# Reading a nanobody interface one mutant at a time: histidine kinase from unclassified Caldilineaceae

Target sequence, numbered from its first residue: MDRDQLIARKERVQREILLLQRQISSANMNPAGNSAKRQKKQIRGLEAKLERLMAEEGDLRIQIDKAPVEED
Starting nanobody sequence, numbered straight along the chain: QVQLQESGGGLVQAGGSLRLSCAASGTTGSIPLSGWYRQAPGKEREFVAAILITGSTLYADSVKGRFTISRDNAKNTVYLQMNSLKPEDTAVYYCAVYAVNRRRLTFDDYWGQGTQVTVSS

Backbone model:
């Protein structure tokens, strides 16, 4: 994968991270009187996915840092 | 705001070892990536090693098998163990942290001041 493709992929992963952060924030604002165990399990699942996406974004960042830069 | 303090640099003979430390202070929340970069005189800064939020590690080809990155979450400290050092490893080593700013929804870089590593032949 060349540098431009890595950058485009990283940008897509960043958008997924931001959307997922919004989803977690919305889930944590659950209406009063409903703190079901299922919701807590769902939030833990979203947080695990967020961790994996953050790892992927970090890996892409390093691949971009290692790729040659074309100045011409 | 995150502040990074590097230590452990110095002068060593080729074949020797050094251990760099990078202590982070301030409120960061999650740190997706912590790592080390280096810059030799007249050269661009280059990637050395990184440890991801999952604990997975990444290395530049030039240091694989000789350098080991690790993290102590209790101390908010990242280490770089450098073994079998070569004169070409001579550089200023910078600690870097890549964090998600949850308030601004941005990806922010934090850098240390750098620590000099000199490997004599």

Every structure and every verdict below comes from computation on the modelled interface; none has been tested in the laboratory.

## 1. S30R and Y98F

Q: The starting nanobody is the first parent sequence. Its S30, in CDR1, has no steady contact with the target. Its Y98, in CDR3, hydrogen-bonds to the target's Q14 and E57 and packs against E57 and R61. Classify the predicted effect of S30R plus Y98F on interface affinity: enhancing, neutral, or detrimental?

A: Enhancing, by a large predicted margin. F98 now packs on the target's I62, while R30 only grazes E51. The whole pose shifts: binder F47 gains D65, and the backbone of I53 gains a hydrogen bond to D59, but P32 loses M54. Losing the tyrosine's hydroxyl probably suits a nonpolar neighbour like I62, though the shift and the paired mutations blur the credit. Both mutations enter the parent sequence.

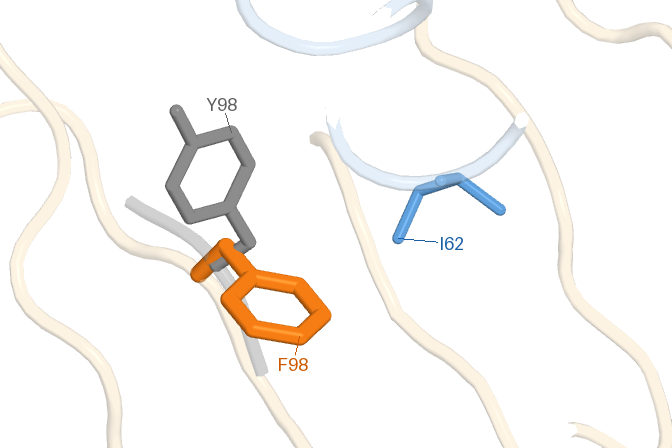
Close-up of Y98F beside the target's I62, with the old binder laid onto the new pose; the old side chain is gray, the new one orange and the target blue. Only one of the repeated predictions is pictured each time, with dashes for its possible hydrogen bonds; the text counts only contacts that most of the models share.

## 2. L33Y and F107Y

Q: In the parent sequence, L33 of CDR1 packs on the target's G58 and I62, and F107 of CDR3 packs on M54, G58 and R61. After L33Y and F107Y, how well is this binder predicted to bind?

A: Probably less well than before. Y33 keeps its packing and adds hydrogen bonds to the target's D59 and to the backbone of A55 and D59; Y107 adds one to the backbone of M54. Meanwhile L52 loses its packing on D59, the backbone of I53 loses its hydrogen bond there, and L58 lets go of Q63. The new polar contacts probably don't repay those losses. The parent sequence stays.

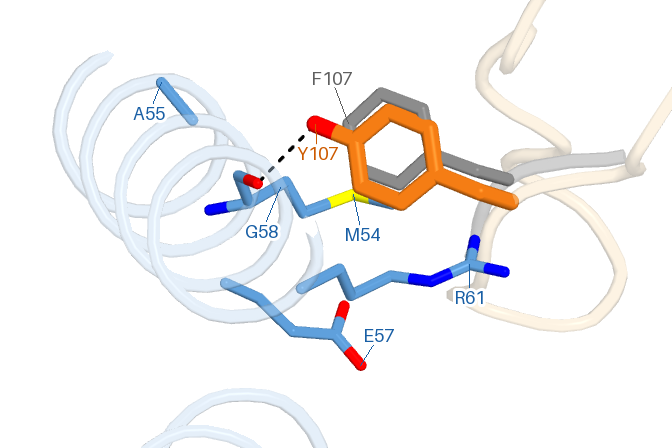
Close-up of F107Y with the target's M54, A55, E57, G58 and R61.

## 3. Y59F and R102Y

Q: Y59, in CDR2, lies only loosely against the target's K66. R102, in CDR3, has similarly light contact with E47, L50 and M54. I hope you don't mind my asking, but do Y59F and R102Y together reduce how well the binder is predicted to hold onto the target?

A: Yes, the predicted hold is sharply reduced. The model can't place either new side chain reliably against the target, so there are no contacts to explain the drop, and nothing here separates one mutation from the other. The parent sequence stays.

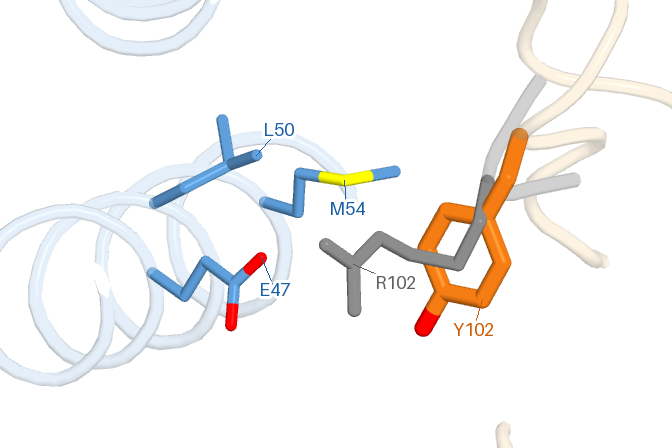
Close-up of R102Y with the target's E47, L50 and M54, the mutant laid onto the parent's pose.

## 4. L105N and D109E

Q: Both residues are in CDR3. L105 packs on the target's I17 and Q21, and D109 forms a salt bridge with the target's R61. I only have budget for variants predicted to improve binding. Does L105N plus D109E qualify?

A: It doesn't; predicted binding goes down a long way. E109 still makes the salt bridge with R61. N105 keeps Q21 and reaches M54, but it loses I17. Elsewhere A50 gains I62, and the binder's K64 moves away from the like-charged K66, yet neither rescues the mutant. A polar asparagine is probably a poor stand-in for leucine near I17, though the longer acid may contribute too. The parent sequence stays.

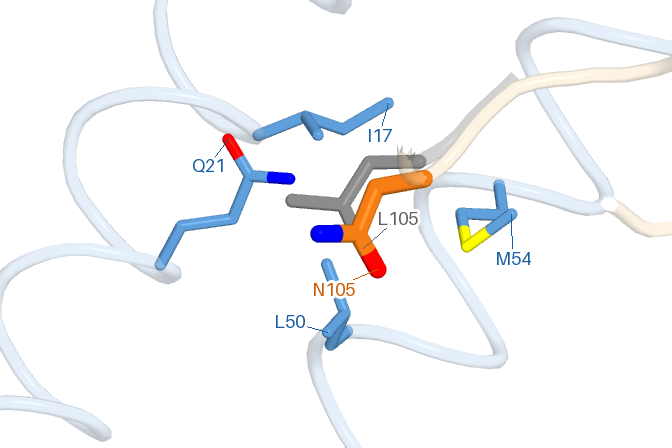
Close-up of L105N with the target's I17, Q21, L50 and M54.

## 5. L33R and A50L

Q: L33, in CDR1, packs on the target's G58 and I62. A50, in CDR2, just brushes I62. I wonder if you could help me understand the predicted effect of L33R with A50L on how well the binder recognises the target.

A: Recognition is predicted to suffer badly. Neither new side chain settles into a position the model can vouch for. Arginine brings a positive charge to a spot where leucine met the nonpolar I62, which is a likely problem, but the bulkier L50 could be at fault as well. The parent sequence stays.

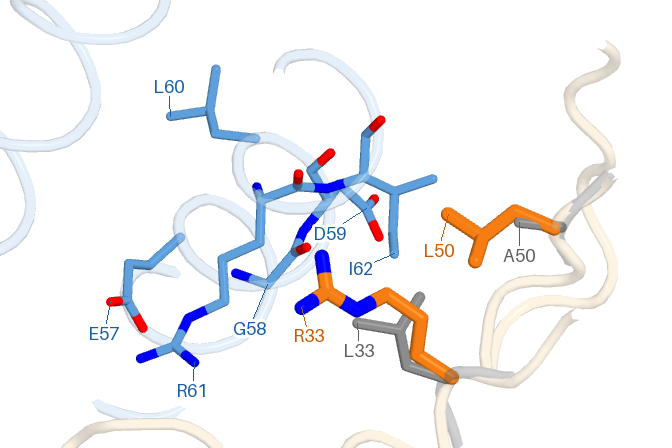
Close-up of L33R and A50L with the target's E57, G58, D59, L60, R61 and I62, the mutant laid onto the parent's pose.

## 6. P32I and R102L

Q: P32, in CDR1, has no steady contact with the target, and R102, in CDR3, only lightly meets E47, L50 and M54. We are trying to decide which designs to keep, so may I ask whether the P32I and R102L mutant should bind the target worse than the parent sequence?

A: No, it is predicted to bind better. I32 now packs on the target's M54, and L102 on Q21. The pose shifts again: R30 gains M54, A50 gains I62 and L52 trades I62 for G58, while F47 loses D65 and the I53 backbone loses its bond to D59. Nonpolar isoleucine probably suits M54, but the two mutations can't be credited separately. Both join the parent sequence.

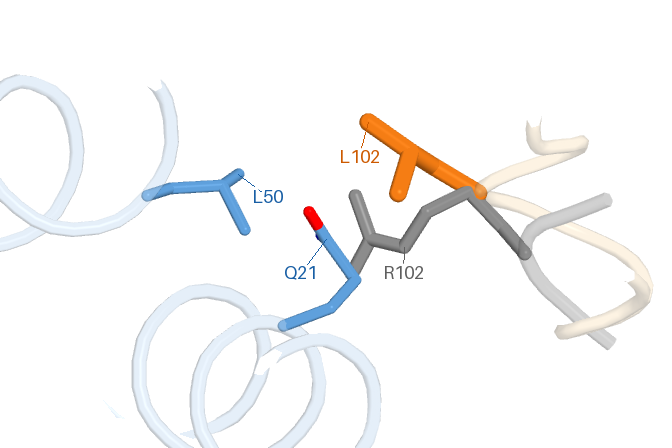
Close-up of R102L with the target's Q21 and L50, the old binder laid onto the new pose.

## 7. L52Y and Y59W

Q: Both residues belong to CDR2. L52 packs on the target's G58, and the backbone of Y59 hydrogen-bonds to K66. Classify the predicted effect of L52Y plus Y59W on interface affinity: enhancing, neutral, or detrimental?

A: Detrimental, and strongly so in the prediction. Y52 does gain a hydrogen bond to D59 and packs on D59 and I62. But W59 loses the backbone bond to K66, and A50 comes away from I62. The larger side chains may disturb how CDR2 rests on the target. The parent sequence stays.

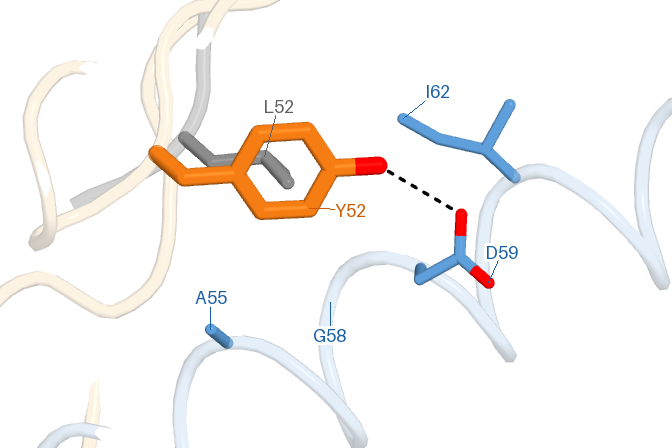
Close-up of L52Y with the target's A55, G58, D59 and I62.

## 8. L105E and D109S

Q: In the current parent sequence, L105 packs on the target's L18, Q21 and R22, while D109 keeps its salt bridge with R61. After L105E and D109S, how well is this binder predicted to bind?

A: Probably much less well than before. Neither replacement gets a dependable position at the interface. Serine has no charge to pair with the target's R61, which is a likely part of the loss; the new charge at 105 may be another. The parent sequence stays.

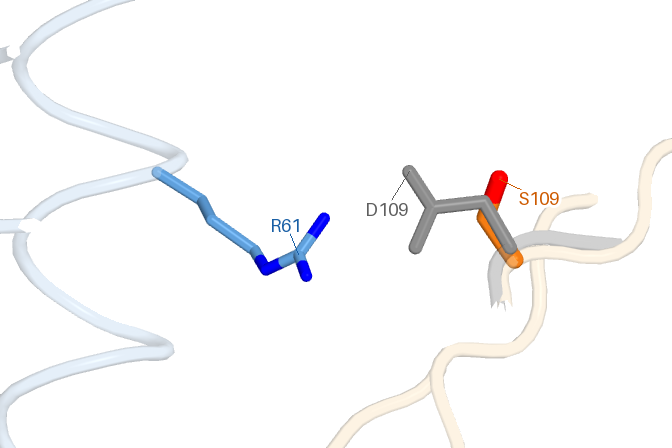
Close-up of D109S with the target's R61, the mutant laid onto the parent's pose.

## 9. I32S and F98G

Q: I32, in CDR1, packs on the target's M54, and F98, in CDR3, packs on R61. I hope you don't mind my asking, but do I32S and F98G reduce how well the binder is predicted to hold onto the target?

A: Yes, the predicted hold is greatly reduced. S32 still packs on M54 and adds a hydrogen bond to E57, and R30 picks up a salt bridge with E47 and contacts with Q21. G98, however, scarcely reaches R61, and L105 loses L18. With no side chain, glycine can't replace the ring's packing, which probably matters more than the polar gains. The parent sequence stays.

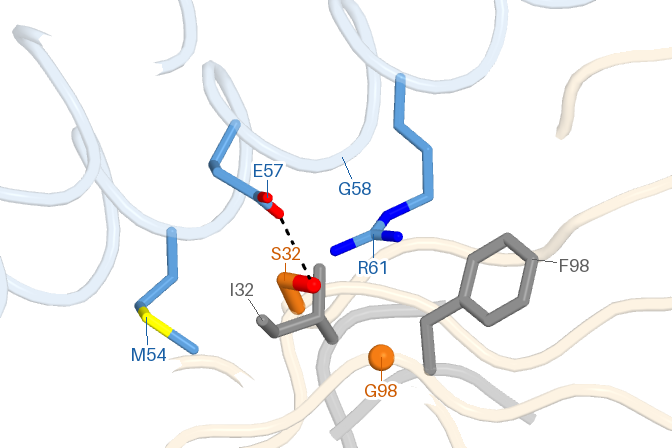
Close-up of I32S and F98G with the target's M54, E57, G58 and R61.

## 10. R30S and V100F

Q: R30, in CDR1, forms a salt bridge with the target's E51 and packs on M54. V100, in CDR3, also packs on M54. I only have budget for variants predicted to improve binding. Does R30S plus V100F qualify?

A: It qualifies; predicted binding goes up. S30 gives up the salt bridge but still packs on M54. F100 keeps M54 and extends to I17, L18 and Q21. The larger aromatic side chain probably covers more of this largely nonpolar surface, although R30S arrives with it and can't be ruled out as a contributor. Both mutations enter the parent sequence, so position 30 is serine again.

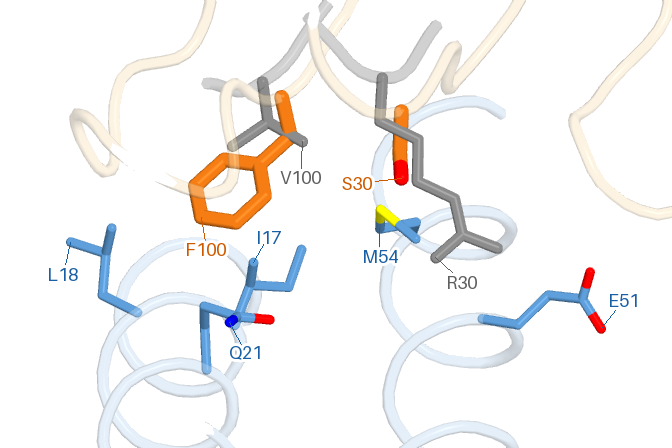
Close-up of V100F and R30S with the target's I17, L18, Q21, E51 and M54.

## 11. L105V and D109Q

Q: L105 now packs on the target's Q21 and R22, and D109 still forms its salt bridge with R61. I wonder if you could help me understand the predicted effect of L105V with D109Q on how well the binder recognises the target.

A: Recognition is predicted to suffer badly. The model offers no trustworthy placement for V105 or Q109. Glutamine is polar but uncharged, so it can't form a salt bridge with R61, and that is a reasonable suspect. The parent sequence stays.

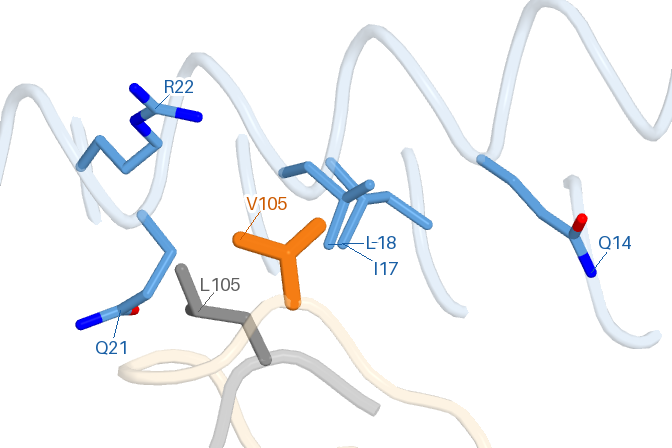
Close-up of L105V with the target's Q14, I17, L18, Q21 and R22, the mutant laid onto the parent's pose.

## 12. L58I and F107I

Q: L58, in CDR2, packs on the target's I62. F107, in CDR3, packs on Q14, I17, L18 and E57. We are trying to decide which designs to keep, so may I ask whether the L58I and F107I mutant should bind the target worse than the parent sequence?

A: Yes, much worse, by prediction. I58 still packs on I62, but I107 keeps only Q14 and E57, and the neighbouring L105 loses both Q21 and R22. Isoleucine is smaller than phenylalanine and probably fills this spot less well. The parent sequence stays.

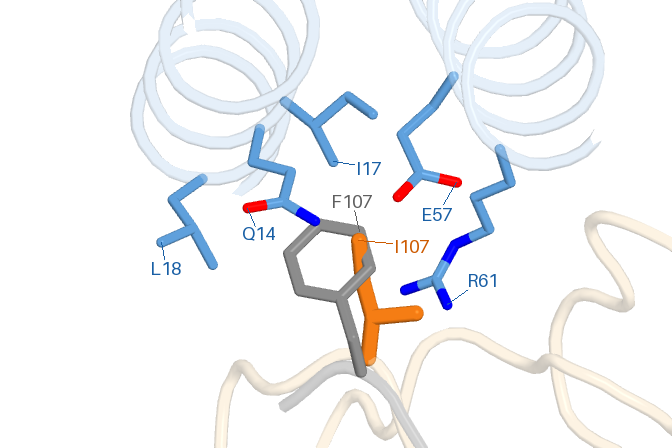
Close-up of F107I with the target's Q14, I17, L18, E57 and R61.

## 13. L105F and D109N

Q: L105 packs on the target's Q21 and R22, and D109 pairs with R61. Classify the predicted effect of L105F plus D109N on interface affinity: enhancing, neutral, or detrimental?

A: Detrimental, again with a large predicted drop. Neither F105 nor N109 keeps any steady contact with the target. Asparagine is close to aspartate in size but lacks its charge, so the lost salt bridge is a likely factor; the bulkier ring at 105 may be another. The parent sequence stays.

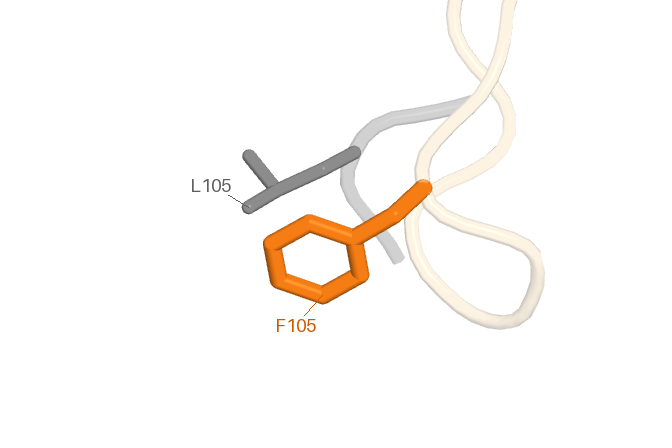
Close-up of L105F, the old binder laid onto the new pose, with no target residue near enough to be drawn.

## 14. Y59I and F100I

Q: The backbone of Y59, in CDR2, hydrogen-bonds to the target's K66. F100, in CDR3, packs on I17, L18, Q21 and M54. After Y59I and F100I, how well is this binder predicted to bind?

A: Probably far less well than before. I100 holds on to M54 alone, and I59 loses the backbone bond to K66. Nearby, S30 loses M54 and F107 loses E57. Isoleucine is nonpolar too, but it is smaller than phenylalanine, which may be why it covers less of the target. The parent sequence stays.

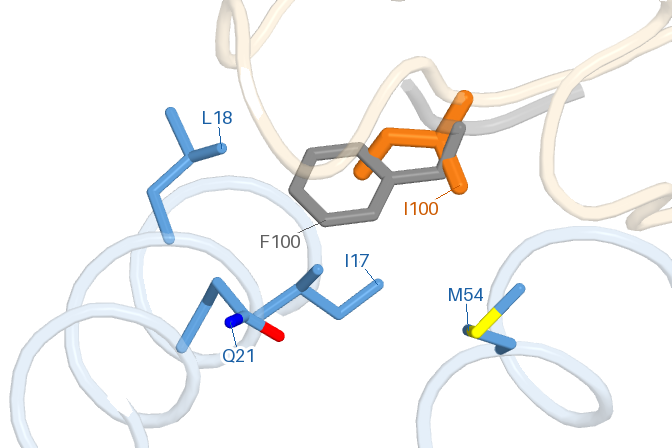
Close-up of F100I with the target's I17, L18, Q21 and M54.

## 15. L33I and F100V

Q: L33, in CDR1, packs on the target's G58 and I62, and F100 packs on I17, L18, Q21 and M54. I hope you don't mind my asking, but do L33I and F100V reduce how well the binder is predicted to hold onto the target?

A: Yes, the predicted hold is reduced. I33 keeps both contacts and adds R61, and L102 gains M54. V100, though, retains only M54, and I53 loses E51. Valine's small side chain probably leaves part of the surface uncovered. The parent sequence stays.

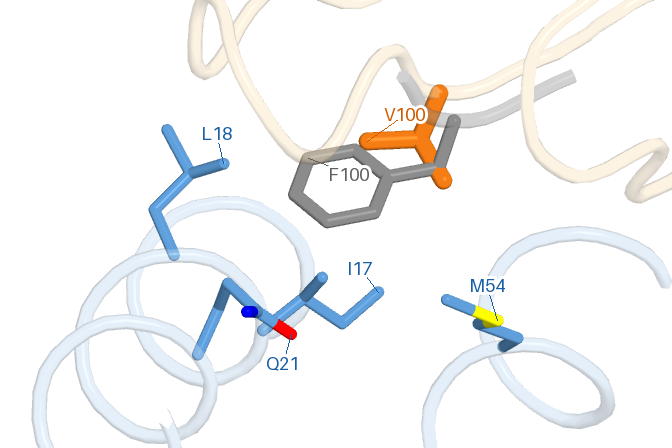
Close-up of F100V with the target's I17, L18, Q21 and M54.

## 16. S30F and L102V

Q: S30, in CDR1, packs on the target's M54, and L102, in CDR3, packs on Q21. I only have budget for variants predicted to improve binding. Does S30F plus L102V qualify?

A: It doesn't; predicted binding is flat. F30 keeps M54 and adds L50, while V102 stays on Q21. The contacts alone don't show why the extra packing brings no gain. The parent sequence stays.

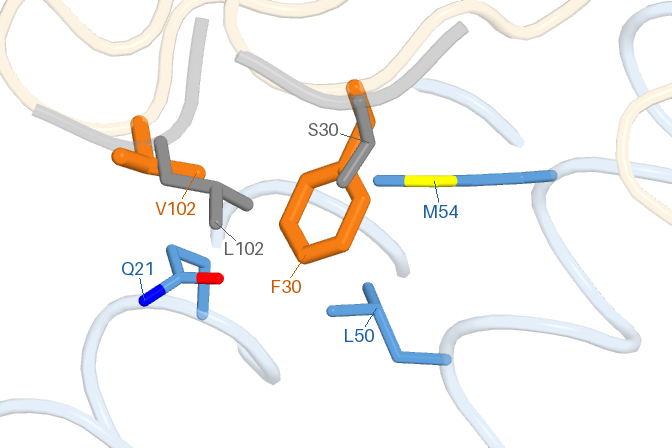
Close-up of S30F and L102V with the target's Q21, L50 and M54.

## 17. Y59W and L105A

Q: The backbone of Y59 hydrogen-bonds to the target's K66, and L105 packs on Q21 and R22. I wonder if you could help me understand the predicted effect of Y59W with L105A on how well the binder recognises the target.

A: Recognition is predicted to look essentially the same. W59 keeps the backbone bond to K66. A105 keeps Q21 but loses R22, and F100 loses M54, while L102 gains packing on I24 and a backbone hydrogen bond to Q21. These gains and losses may simply cancel. The parent sequence stays.

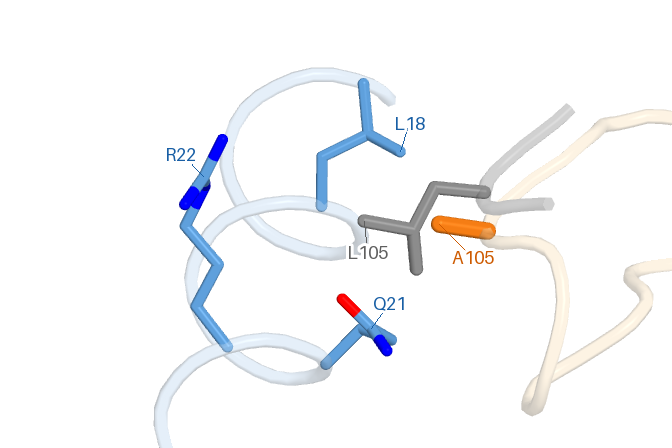
Close-up of L105A with the target's L18, Q21 and R22.

## 18. L102W and D109H

Q: L102 packs on the target's Q21, and D109 forms the salt bridge with R61. We are trying to decide which designs to keep, so may I ask whether the L102W and D109H mutant should bind the target worse than the parent sequence?

A: Yes, far worse, by prediction. Neither W102 nor H109 has a position the model is sure of. Histidine can't supply the negative charge that aspartate offers R61, a likely part of the trouble, though the bulky tryptophan may share it. The parent sequence stays.

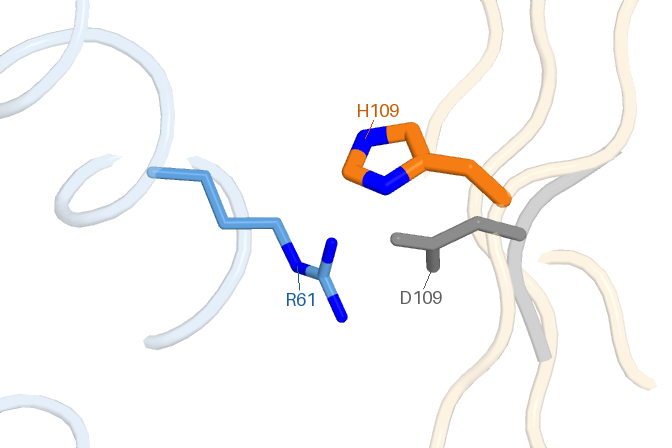
Close-up of D109H with the target's R61, the mutant laid onto the parent's pose.

## What this target wants from a binder

The best design overall is the mutant from trial 10. It differs from the starting nanobody by P32I, Y98F, V100F and R102L, and is predicted to bind far better.

Final nanobody sequence: QVQLQESGGGLVQAGGSLRLSCAASGTTGSIILSGWYRQAPGKEREFVAAILITGSTLYADSVKGRFTISRDNAKNTVYLQMNSLKPEDTAVYYCAVFAFNLRRLTFDDYWGQGTQVTVSS

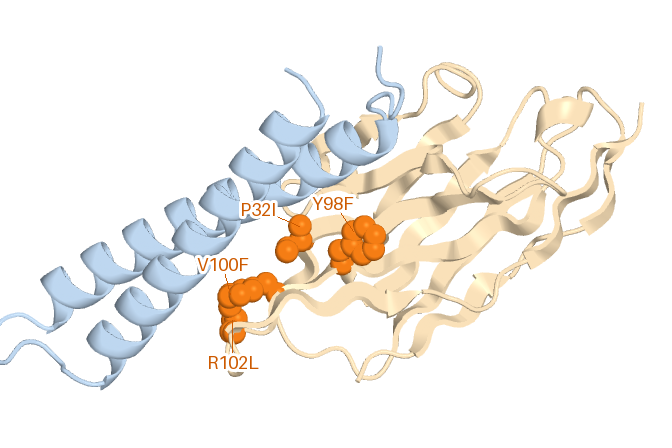
The whole final complex, with the target in pale blue, the binder in pale orange and the side chains that differ from the start as orange spheres.

The predictions favor a mostly nonpolar binding surface with one well-placed acid. CDR3 carries much of it. Position 100 favors phenylalanine, which spans the target's I17, L18, Q21 and M54; mutants with valine or isoleucine there do worse. Position 107 also appears to want phenylalanine, since the tyrosine and isoleucine mutants both lose ground. At 98, phenylalanine comes with a large gain and glycine with a large loss.

Aspartate at 109 pairs with the target's R61, and every mutant that replaces it falls far behind. Even glutamate, which keeps the salt bridge, comes with a large drop. Each of those mutants carries a second mutation, so the evidence is strong in pattern but not isolated. Position 105 tolerates alanine in one pairing, so leucine there may be useful rather than essential.

In CDR1, leucine at 33 suits the target's G58 and I62 better than the tyrosine, arginine or isoleucine mutants do, and isoleucine at 32 suits M54. Position 30 looks forgiving. At 102, leucine and valine fare alike, while the mutants with large aromatics do badly.

What to avoid, then, is shrinking the phenylalanines at 98, 100 and 107, giving up the acid facing R61, or putting a charge at 33. Extra hydrogen bonds are no guarantee either: several mutants gain them and are still predicted to bind less well. Because the mutations were made in pairs, each of these lessons is a well-supported guess to be tested one mutation at a time.